Engineer: The target is a bacterial FAD/FMN-containing dehydrogenase: MKKIILLISLVFFAYAKQFHVGDKIGMFSLLDQFDVKHTIDKNIKTIIVSFEKQTGKDVNEFLNSKDPTFLKDHNAVFIANISGMPTIITKLFALPKMRDYKHKILLIYNDSDTRFKNVEGKSTLYKLENGVIKQIKFITKDDLEKVFK

The starting design is a 73-residue minibinder: EIYTLREFLRMLKKENPEDYEILMEMIEKYEWFYEDILEALENDEEDPVLDRDLVDEERMQQVLEIVEEYRNQ

Predicted complex (target, then binder):
Amino acid sequence: MKKIILLISLVFFAYAKQFHVGDKIGMFSLLDQFDVKHTIDKNIKTIIVSFEKQTGKDVNEFLNSKDPTFLKDHNAVFIANISGMPTIITKLFALPKMRDYKHKILLIYNDSDTRFKNVEGKSTLYKLENGVIKQIKFITKDDLEKVFK
Amino acid sequence: EIYTLREFLRMLKKENPEDYEILMEMIEKYEWFYEDILEALENDEEDPVLDRDLVDEERMQQVLEIVEEYRNQ
């Protein structure tokens, strides 16, 4: 009974957590590139998530071209899912570079965090109102200016 | 022993060129900023990632271990 209940909970947790339009995002926290905790709550209107080398670089360069407060001014967060990167590569190369950007980058380290949709070659855009996901789009570099208009 | 990342990479390239090539392949595959790092290495240019952070013996061993794991895939 205990093992069966635990297994069901783990499976349900892994499969049922991906966000869809109409879902409440809930309150959750992620660490930034300086290991500082940031809480995402119902006031966030825009989430951009990148899963890949080029898409993440494109978003970071876009944000680095803006004022340091750009994300905050738009009630937005940028999440980089780096769970596919070996830990030592992350520590020696990725994190030090991310610390030189002017903006906060929230990080997903663990591949068990499957909440955000991943489409190859794209970043994922979530638009929210009062913590409810209203839109999910898959975007590229050329879409980034439009996201914040 | 403690080295900058640049010093570690140069030492690895000289002393263990096969392991160096595997590490560079891994960085190219996984690292979002590989091109900047490679350019600074090849041109002997200052780079905050290469020159600011320090690599101790524990991290060097971790690098060698992950290179060996990657080689065996």
């Amino acid at each position: 009974m205990k093992k069966i209940i635990l297994l069901i909970s783990l499976v349900f947790f892994a499969y049922a957590k991906q966000f869809h339009v109409g879902d409440k995002i809930g309150m959750f926290s992620l660490l930034d590139q300086f290991d500082v905790k940031h809480t995402i709550d119902k006031n966030i209107k825009t989430i951009i998530v990148s899963f890949e080398k080029q898409t993440g670089k494109d978003v970071n360069e876009f944000l680095n071209s803006k004022d340091p407060t750009f994300l905050k001014d738009h009630n937005a967060v940028f999440i980089a899912n780096i769970s596919g990167m070996p830990t030592i590569i992350t520590k020696l190369f990725a994190l030090p570079k991310m610390r030189d950007y002017k903006h906060k980058i929230l990080l997903i380290y663990n591949d068990s965090d499957t909440r955000f949709k991943n489409v190859e070659g794209k970043s994922t855009l979530y638009k929210l109102e009062n913590g409810v996901i209203k839109q999910i789009k898959f975007i590229t570099k050329d879409d980034l200016e439009k996201v914040f208009k | 022993e403690i080295y900058t990342l640049r010093e570690f990479l140069r030492m690895l390239k000289k002393e263990n060129p096969e392991d160096y090539e595997i590490l560079m392949e891994m960085i190219e595959k996984y690292e979002w900023f590989y091109e900047d790092i490679l350019e600074a290495l090849e041109n002997d240019e200052e780079d905050p990632v290469l020159d600011r952070d320090l690599v101790d013996e524990e991290r060097m061993q971790q690098v060698l271990e992950i290179v060996e794991e990657y080689r065996n895939q």

Where do they meet?

Analyst: The binder covers a hydrophobic patch around target Pro86, Ile88 and Phe93, with target Lys53, Lys97 and Asp100 supplying charge nearby. All structures and binding effects here are computed, not measured.

Engineer: Each step is compared with the reference, the best design so far. What does p.Met26Trp do in binder helix 2?

Analyst: It is predicted to impair binding. Methionine only grazes target Pro86. Tryptophan may be too bulky there, but the variant has no reliable modelled placement to confirm that.

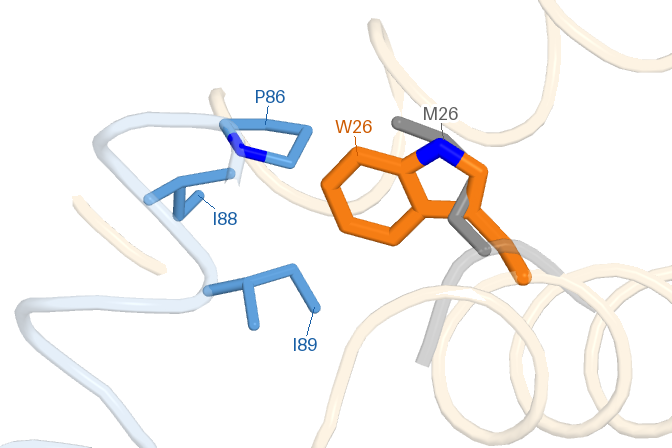
Mutation p.Met26Trp near target Pro86, Ile88 and Ile89, with the old side chain gray, the new one orange and target residues blue. Dashes in these pictures mark polar contacts in a single prediction; the discussion ignores those that don't recur across predictions.

Engineer: And the loop mutations p.Trp32Arg and p.Asp53Met together?

Analyst: Predicted affinity is much lower. Binder Trp32 nestles among target residues including Lys53, Ala80, Ile82 and Met98, while binder Asp53 hardly reaches target Pro96. Arginine probably suits that partly nonpolar site poorly, but the placement is uncertain and the two effects cannot be separated.

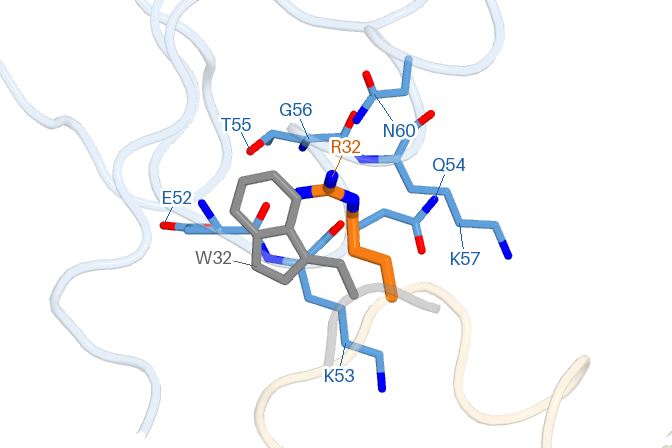
Mutation p.Trp32Arg, overlaid on the reference pose, near target Lys53, Gly56 and Lys57.

Engineer: What about p.Trp32Ala alone?

Analyst: It is far less likely to bind, by the model. No dependable pose emerges, but a methyl group presumably cannot replace the broad packing of tryptophan's indole ring.

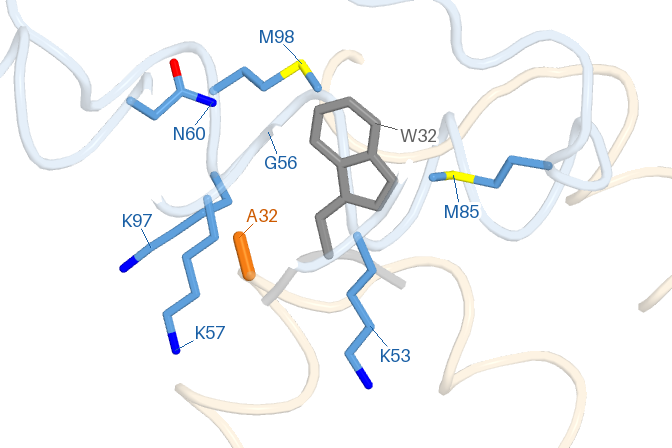
Mutation p.Trp32Ala, overlaid on the reference pose, near target Lys53, Gly56 and Met98.

Engineer: How does p.Asp53Val fare?

Analyst: It is expected to enhance affinity greatly, and becomes the reference. Where aspartate skims target Pro96, valine rests against both Pro96 and Leu92. A small hydrophobic group likely suits these nonpolar neighbours better than a carboxylate, which prefers water.

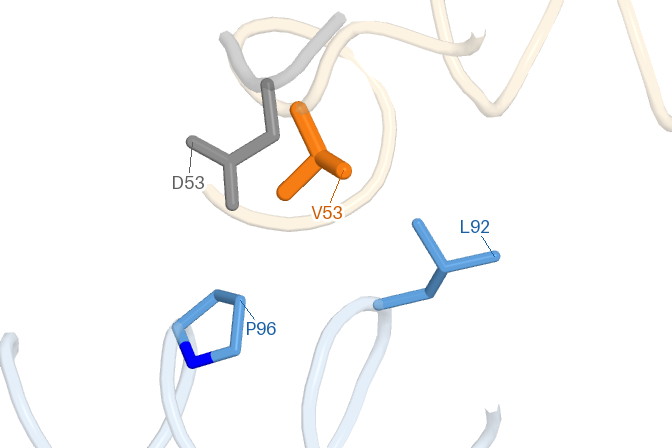
Mutation p.Asp53Val beside target Leu92 and Pro96.

Engineer: And p.Glu28Gly in helix 2?

Analyst: Predicted affinity is about the same, so the reference stands. Both residues hydrogen-bond to target Lys53 through their backbone, which may explain why the side chain is dispensable.

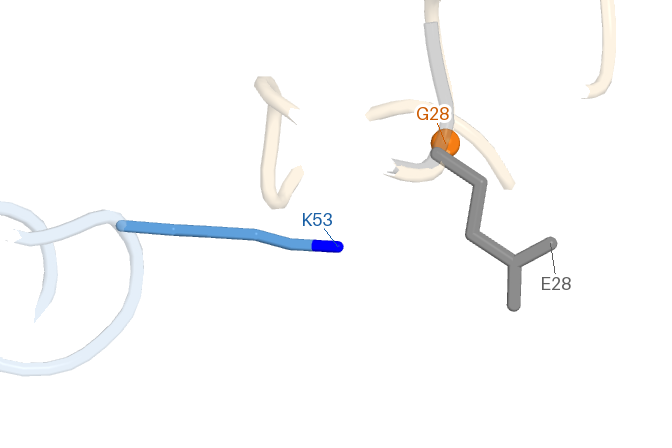
Mutation p.Glu28Gly beside target Lys53.

Engineer: What about p.Phe33Trp, in the loop after helix 2?

Analyst: It comes out far ahead in the prediction and is carried forward. Phenylalanine lies against target Lys57, Lys97 and Tyr101. Tryptophan keeps Lys97, contacts target Phe93 and hydrogen-bonds to its backbone, something a phenyl ring cannot do. Binder Leu9 also reaches that phenylalanine, so the benefit may extend beyond the loop.

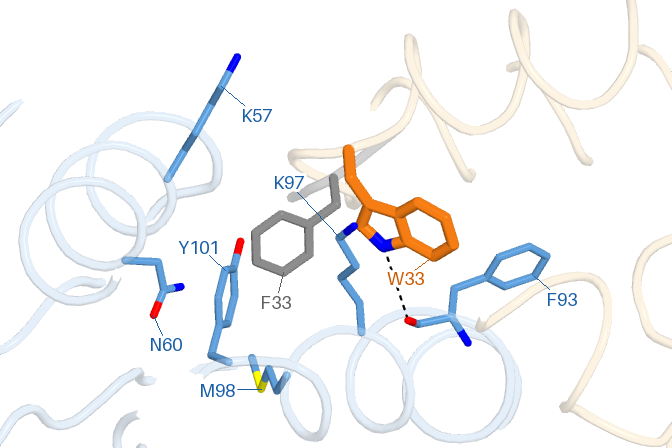
Mutation p.Phe33Trp among target Lys57, Phe93, Lys97 and Tyr101.

Engineer: What happens with p.Val53Tyr?

Analyst: It is predicted to impair binding severely. Tyrosine keeps target Pro96 but loses Leu92, suggesting that the long ring cannot settle where compact valine does.

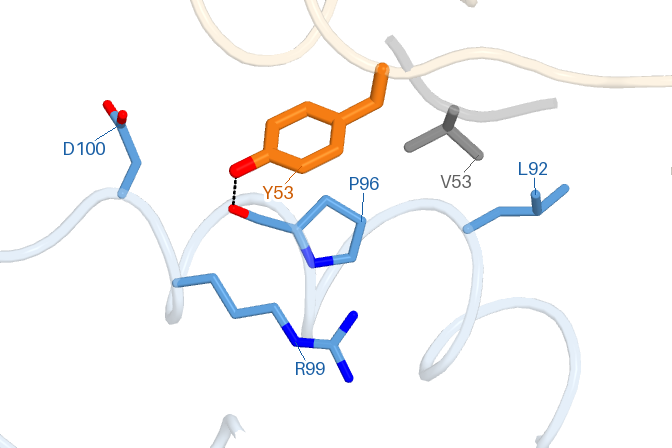
Mutation p.Val53Tyr near target Leu92 and Pro96.

Engineer: And p.Leu5Trp in helix 1?

Analyst: Predicted affinity is much lower. Tryptophan retains leucine's contacts with target Leu92 and Phe93 and adds a hydrogen bond to the Leu92 backbone. However, binder Leu9 loses target Phe93, and binder Glu31 loses target Met85 and Ile89. The added bulk may displace neighbouring packing.

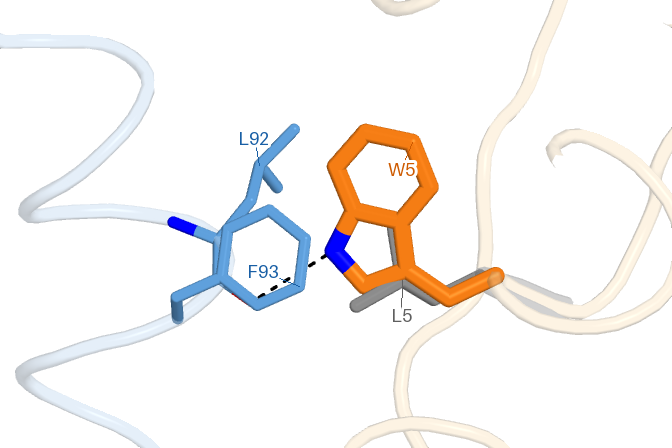
Mutation p.Leu5Trp beside target Leu92 and Phe93.

Engineer: The next step pairs p.Trp32Gln with p.Trp33Asp. What follows?

Analyst: The pair comes out far behind in the prediction. Binder Gln32 hydrogen-bonds to target Asn60 and Tyr101, and binder Asp33 forms a salt bridge with target Lys57. These polar links apparently cannot repay the lost aromatic packing against target Met98 and Phe93, though this step isolates neither mutation.

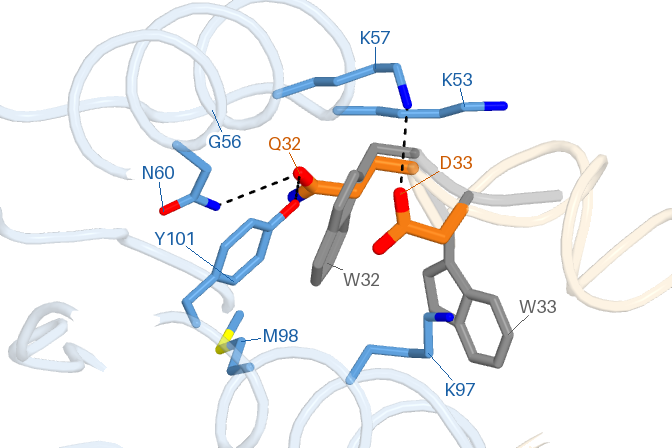
Mutations p.Trp32Gln and p.Trp33Asp near target Lys57, Asn60, Met98 and Tyr101.

Engineer: How about p.Ile27Thr in helix 2 with p.Val63Ala in helix 5?

Analyst: Together they are expected to reduce affinity sharply. Threonine still meets target Phe93, while alanine keeps valine's faint contact with target Ile88 but not with Leu92. Both remove hydrophobic bulk, which might loosen the interface or the binder's own core.

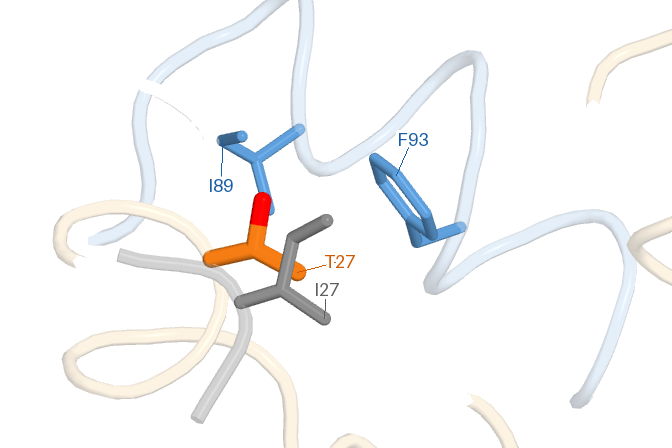
Mutation p.Ile27Thr near target Ile89 and Phe93.

Engineer: And p.Arg59Phe, also in helix 5?

Analyst: That variant is much less likely to bind, by the model. Arginine lies along target Ile88 and Leu92, whereas phenylalanine just brushes Leu92. A flexible chain seems to follow this surface better than a rigid ring.

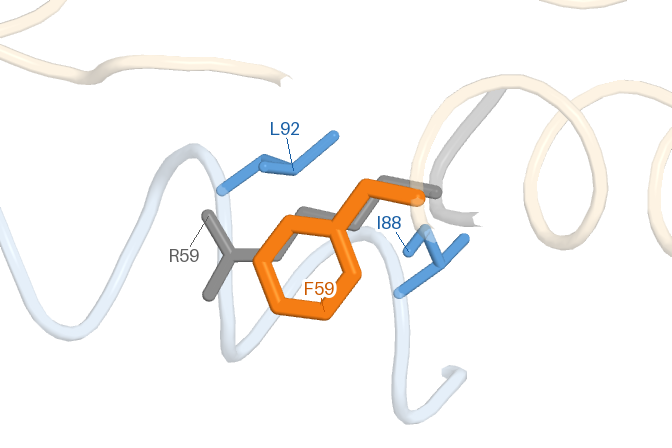
Mutation p.Arg59Phe beside target Ile88 and Leu92.

Engineer: What about the loop pair p.Glu31Val and p.Trp33Asp?

Analyst: It is predicted to improve binding and becomes the reference. Valine keeps glutamate's contacts with target Phe93 and Ala94, trading Met85 and Ile89 for Lys97. Aspartate gives up tryptophan's contacts for a salt bridge with target Lys57 and a hydrogen bond to target Tyr101, despite the like charge of target Glu61 nearby. Binder helix 2 also gains packing against target Ile89 and Phe93. Neither mutation earns the credit alone, but Asp33 can evidently be accommodated between Val31 and Trp32 in the binder.

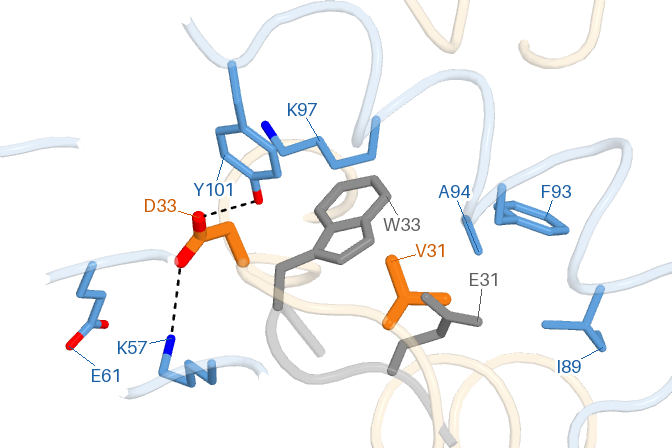
Mutations p.Glu31Val and p.Trp33Asp among target Lys57, Glu61, Phe93, Ala94 and Tyr101.

Engineer: What does p.Val53Thr do?

Analyst: It comes out about level in the prediction, so valine stays. Threonine, similar in shape, loses target Pro96 but holds Leu92. Tyrosine does the reverse, hinting that Leu92 is the more valuable contact.

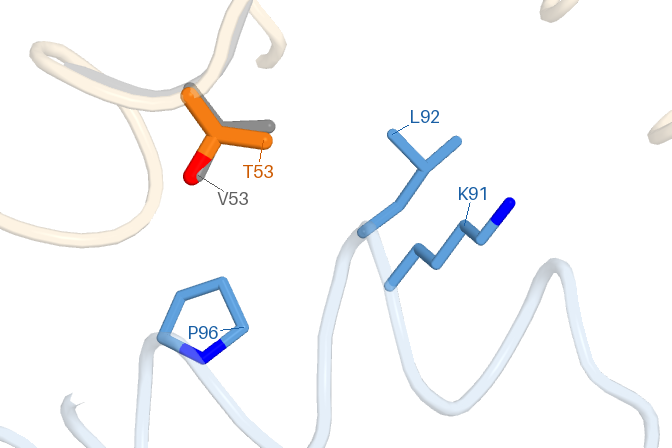
Mutation p.Val53Thr near target Leu92 and Pro96.

Engineer: And p.Gln62Val in helix 5?

Analyst: Expected affinity is essentially unchanged, and the mutation is not kept. Either side chain leans on target Ile88, so extra hydrophobicity appears to add little.

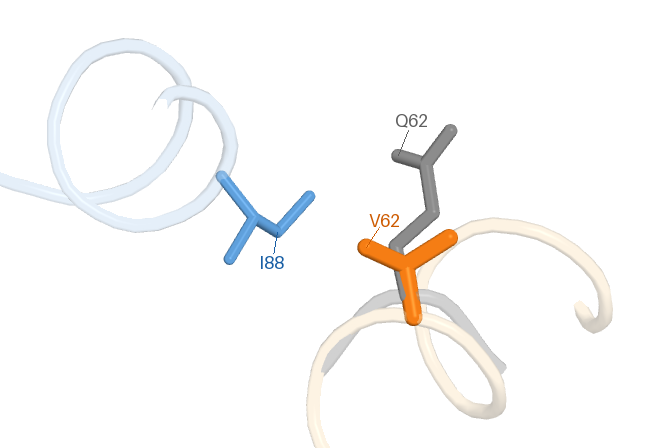
Mutation p.Gln62Val beside target Ile88.

Engineer: How does p.Trp32His compare?

Analyst: Predicted affinity is far lower. Histidine still touches target Lys53, Lys57 and Tyr101, but misses tryptophan's contacts with target Gly56, Asn60, Phe78, Met98 and Ile105. The smaller, more polar ring probably leaves the pocket underfilled.

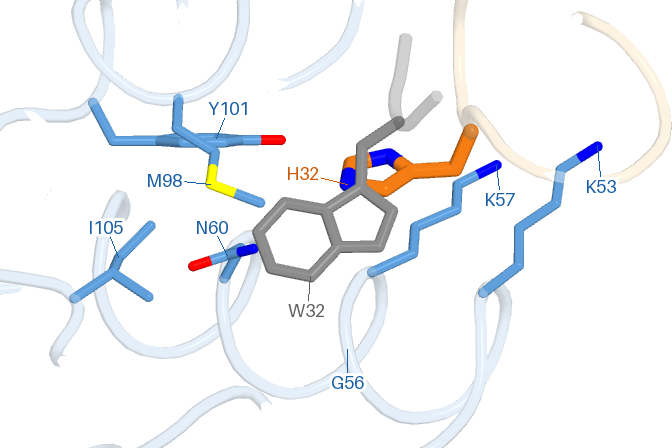
Mutation p.Trp32His among target Lys53, Lys57, Met98, Tyr101 and Ile105.

Engineer: And p.Arg59Lys?

Analyst: It is about as likely to bind, by the model, and arginine stays. Lysine preserves the contacts with target Ile88 and Leu92, consistent with a need for a long, flexible chain.

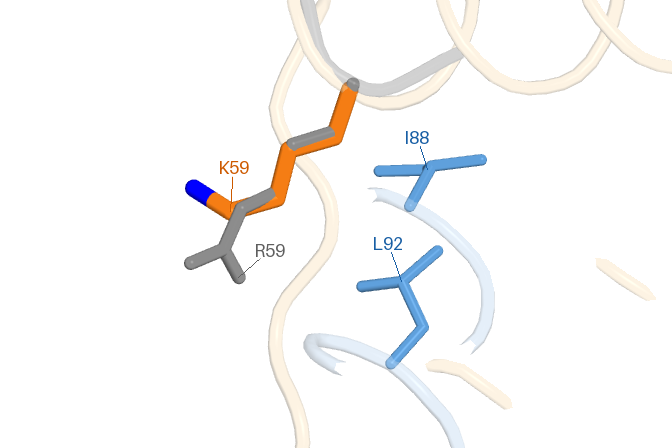
Mutation p.Arg59Lys beside target Ile88 and Leu92.

Engineer: What about p.Val53Ile with p.Val63Phe?

Analyst: They are expected to reduce affinity greatly. Isoleucine keeps target Leu92 but loses Pro96, and phenylalanine presses against target Ile88, Leu92 and Phe93, where valine makes scant contact. Meanwhile binder Leu9 and Leu23 lose target Phe93. The ring may wedge the surfaces apart, though either mutation could be responsible.

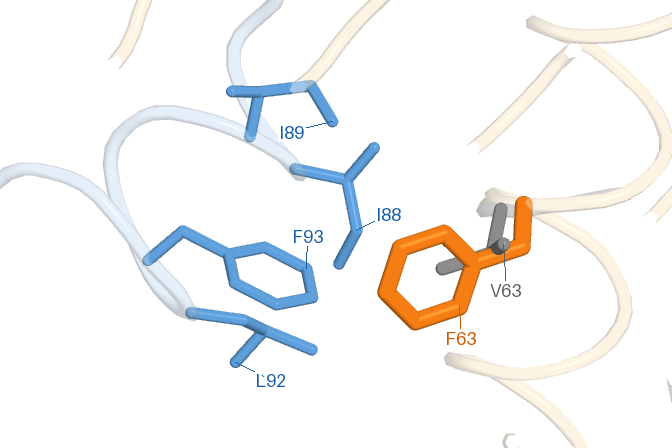
Mutation p.Val63Phe near target Ile88, Leu92 and Phe93.

Engineer: Which design ranks highest overall?

Analyst: The one that differs from the start by p.Glu31Val, p.Phe33Asp and p.Asp53Val. Its predicted affinity is far higher, and its interface is confidently modelled.

Its sequence is: EIYTLREFLRMLKKENPEDYEILMEMIEKYVWDYEDILEALENDEEDPVLDRVLVDEERMQQVLEIVEEYRNQ

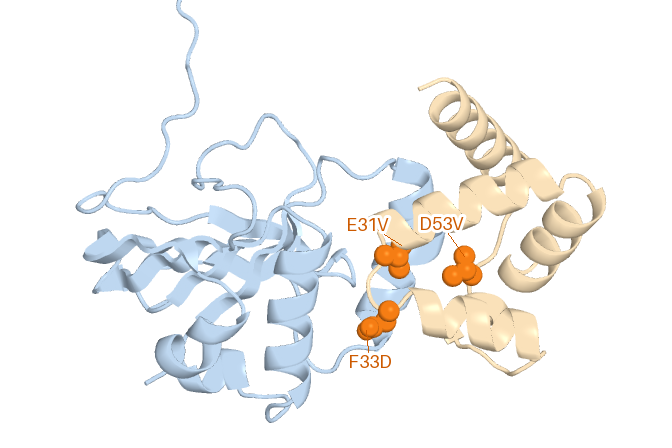
The final complex, with the target pale blue, the binder pale orange and side chains that differ from the start as orange spheres.

Engineer: So what does this target want from a binder?

Analyst: The predictions favor tryptophan at binder position 32, filling the pocket lined by target Phe78, Met98, Tyr101 and Ile105. Beside it, they favor binder Val31 paired with Asp33, which reaches target Lys57; with glutamate at 31, tryptophan at 33 outranks phenylalanine. Binder position 53 suits compact valine or threonine against target Leu92, and position 59 suits arginine or lysine along target Ile88 and Leu92. Aliphatic binder residues at 5, 9, 23 and 27 surround target Phe93, while binder positions 28 and 62 tolerate the substitutions tried.

The predictions disfavor replacing binder Trp32, putting large rings at binder positions 5, 26, 53 or 59, and trimming 27 and 63 together.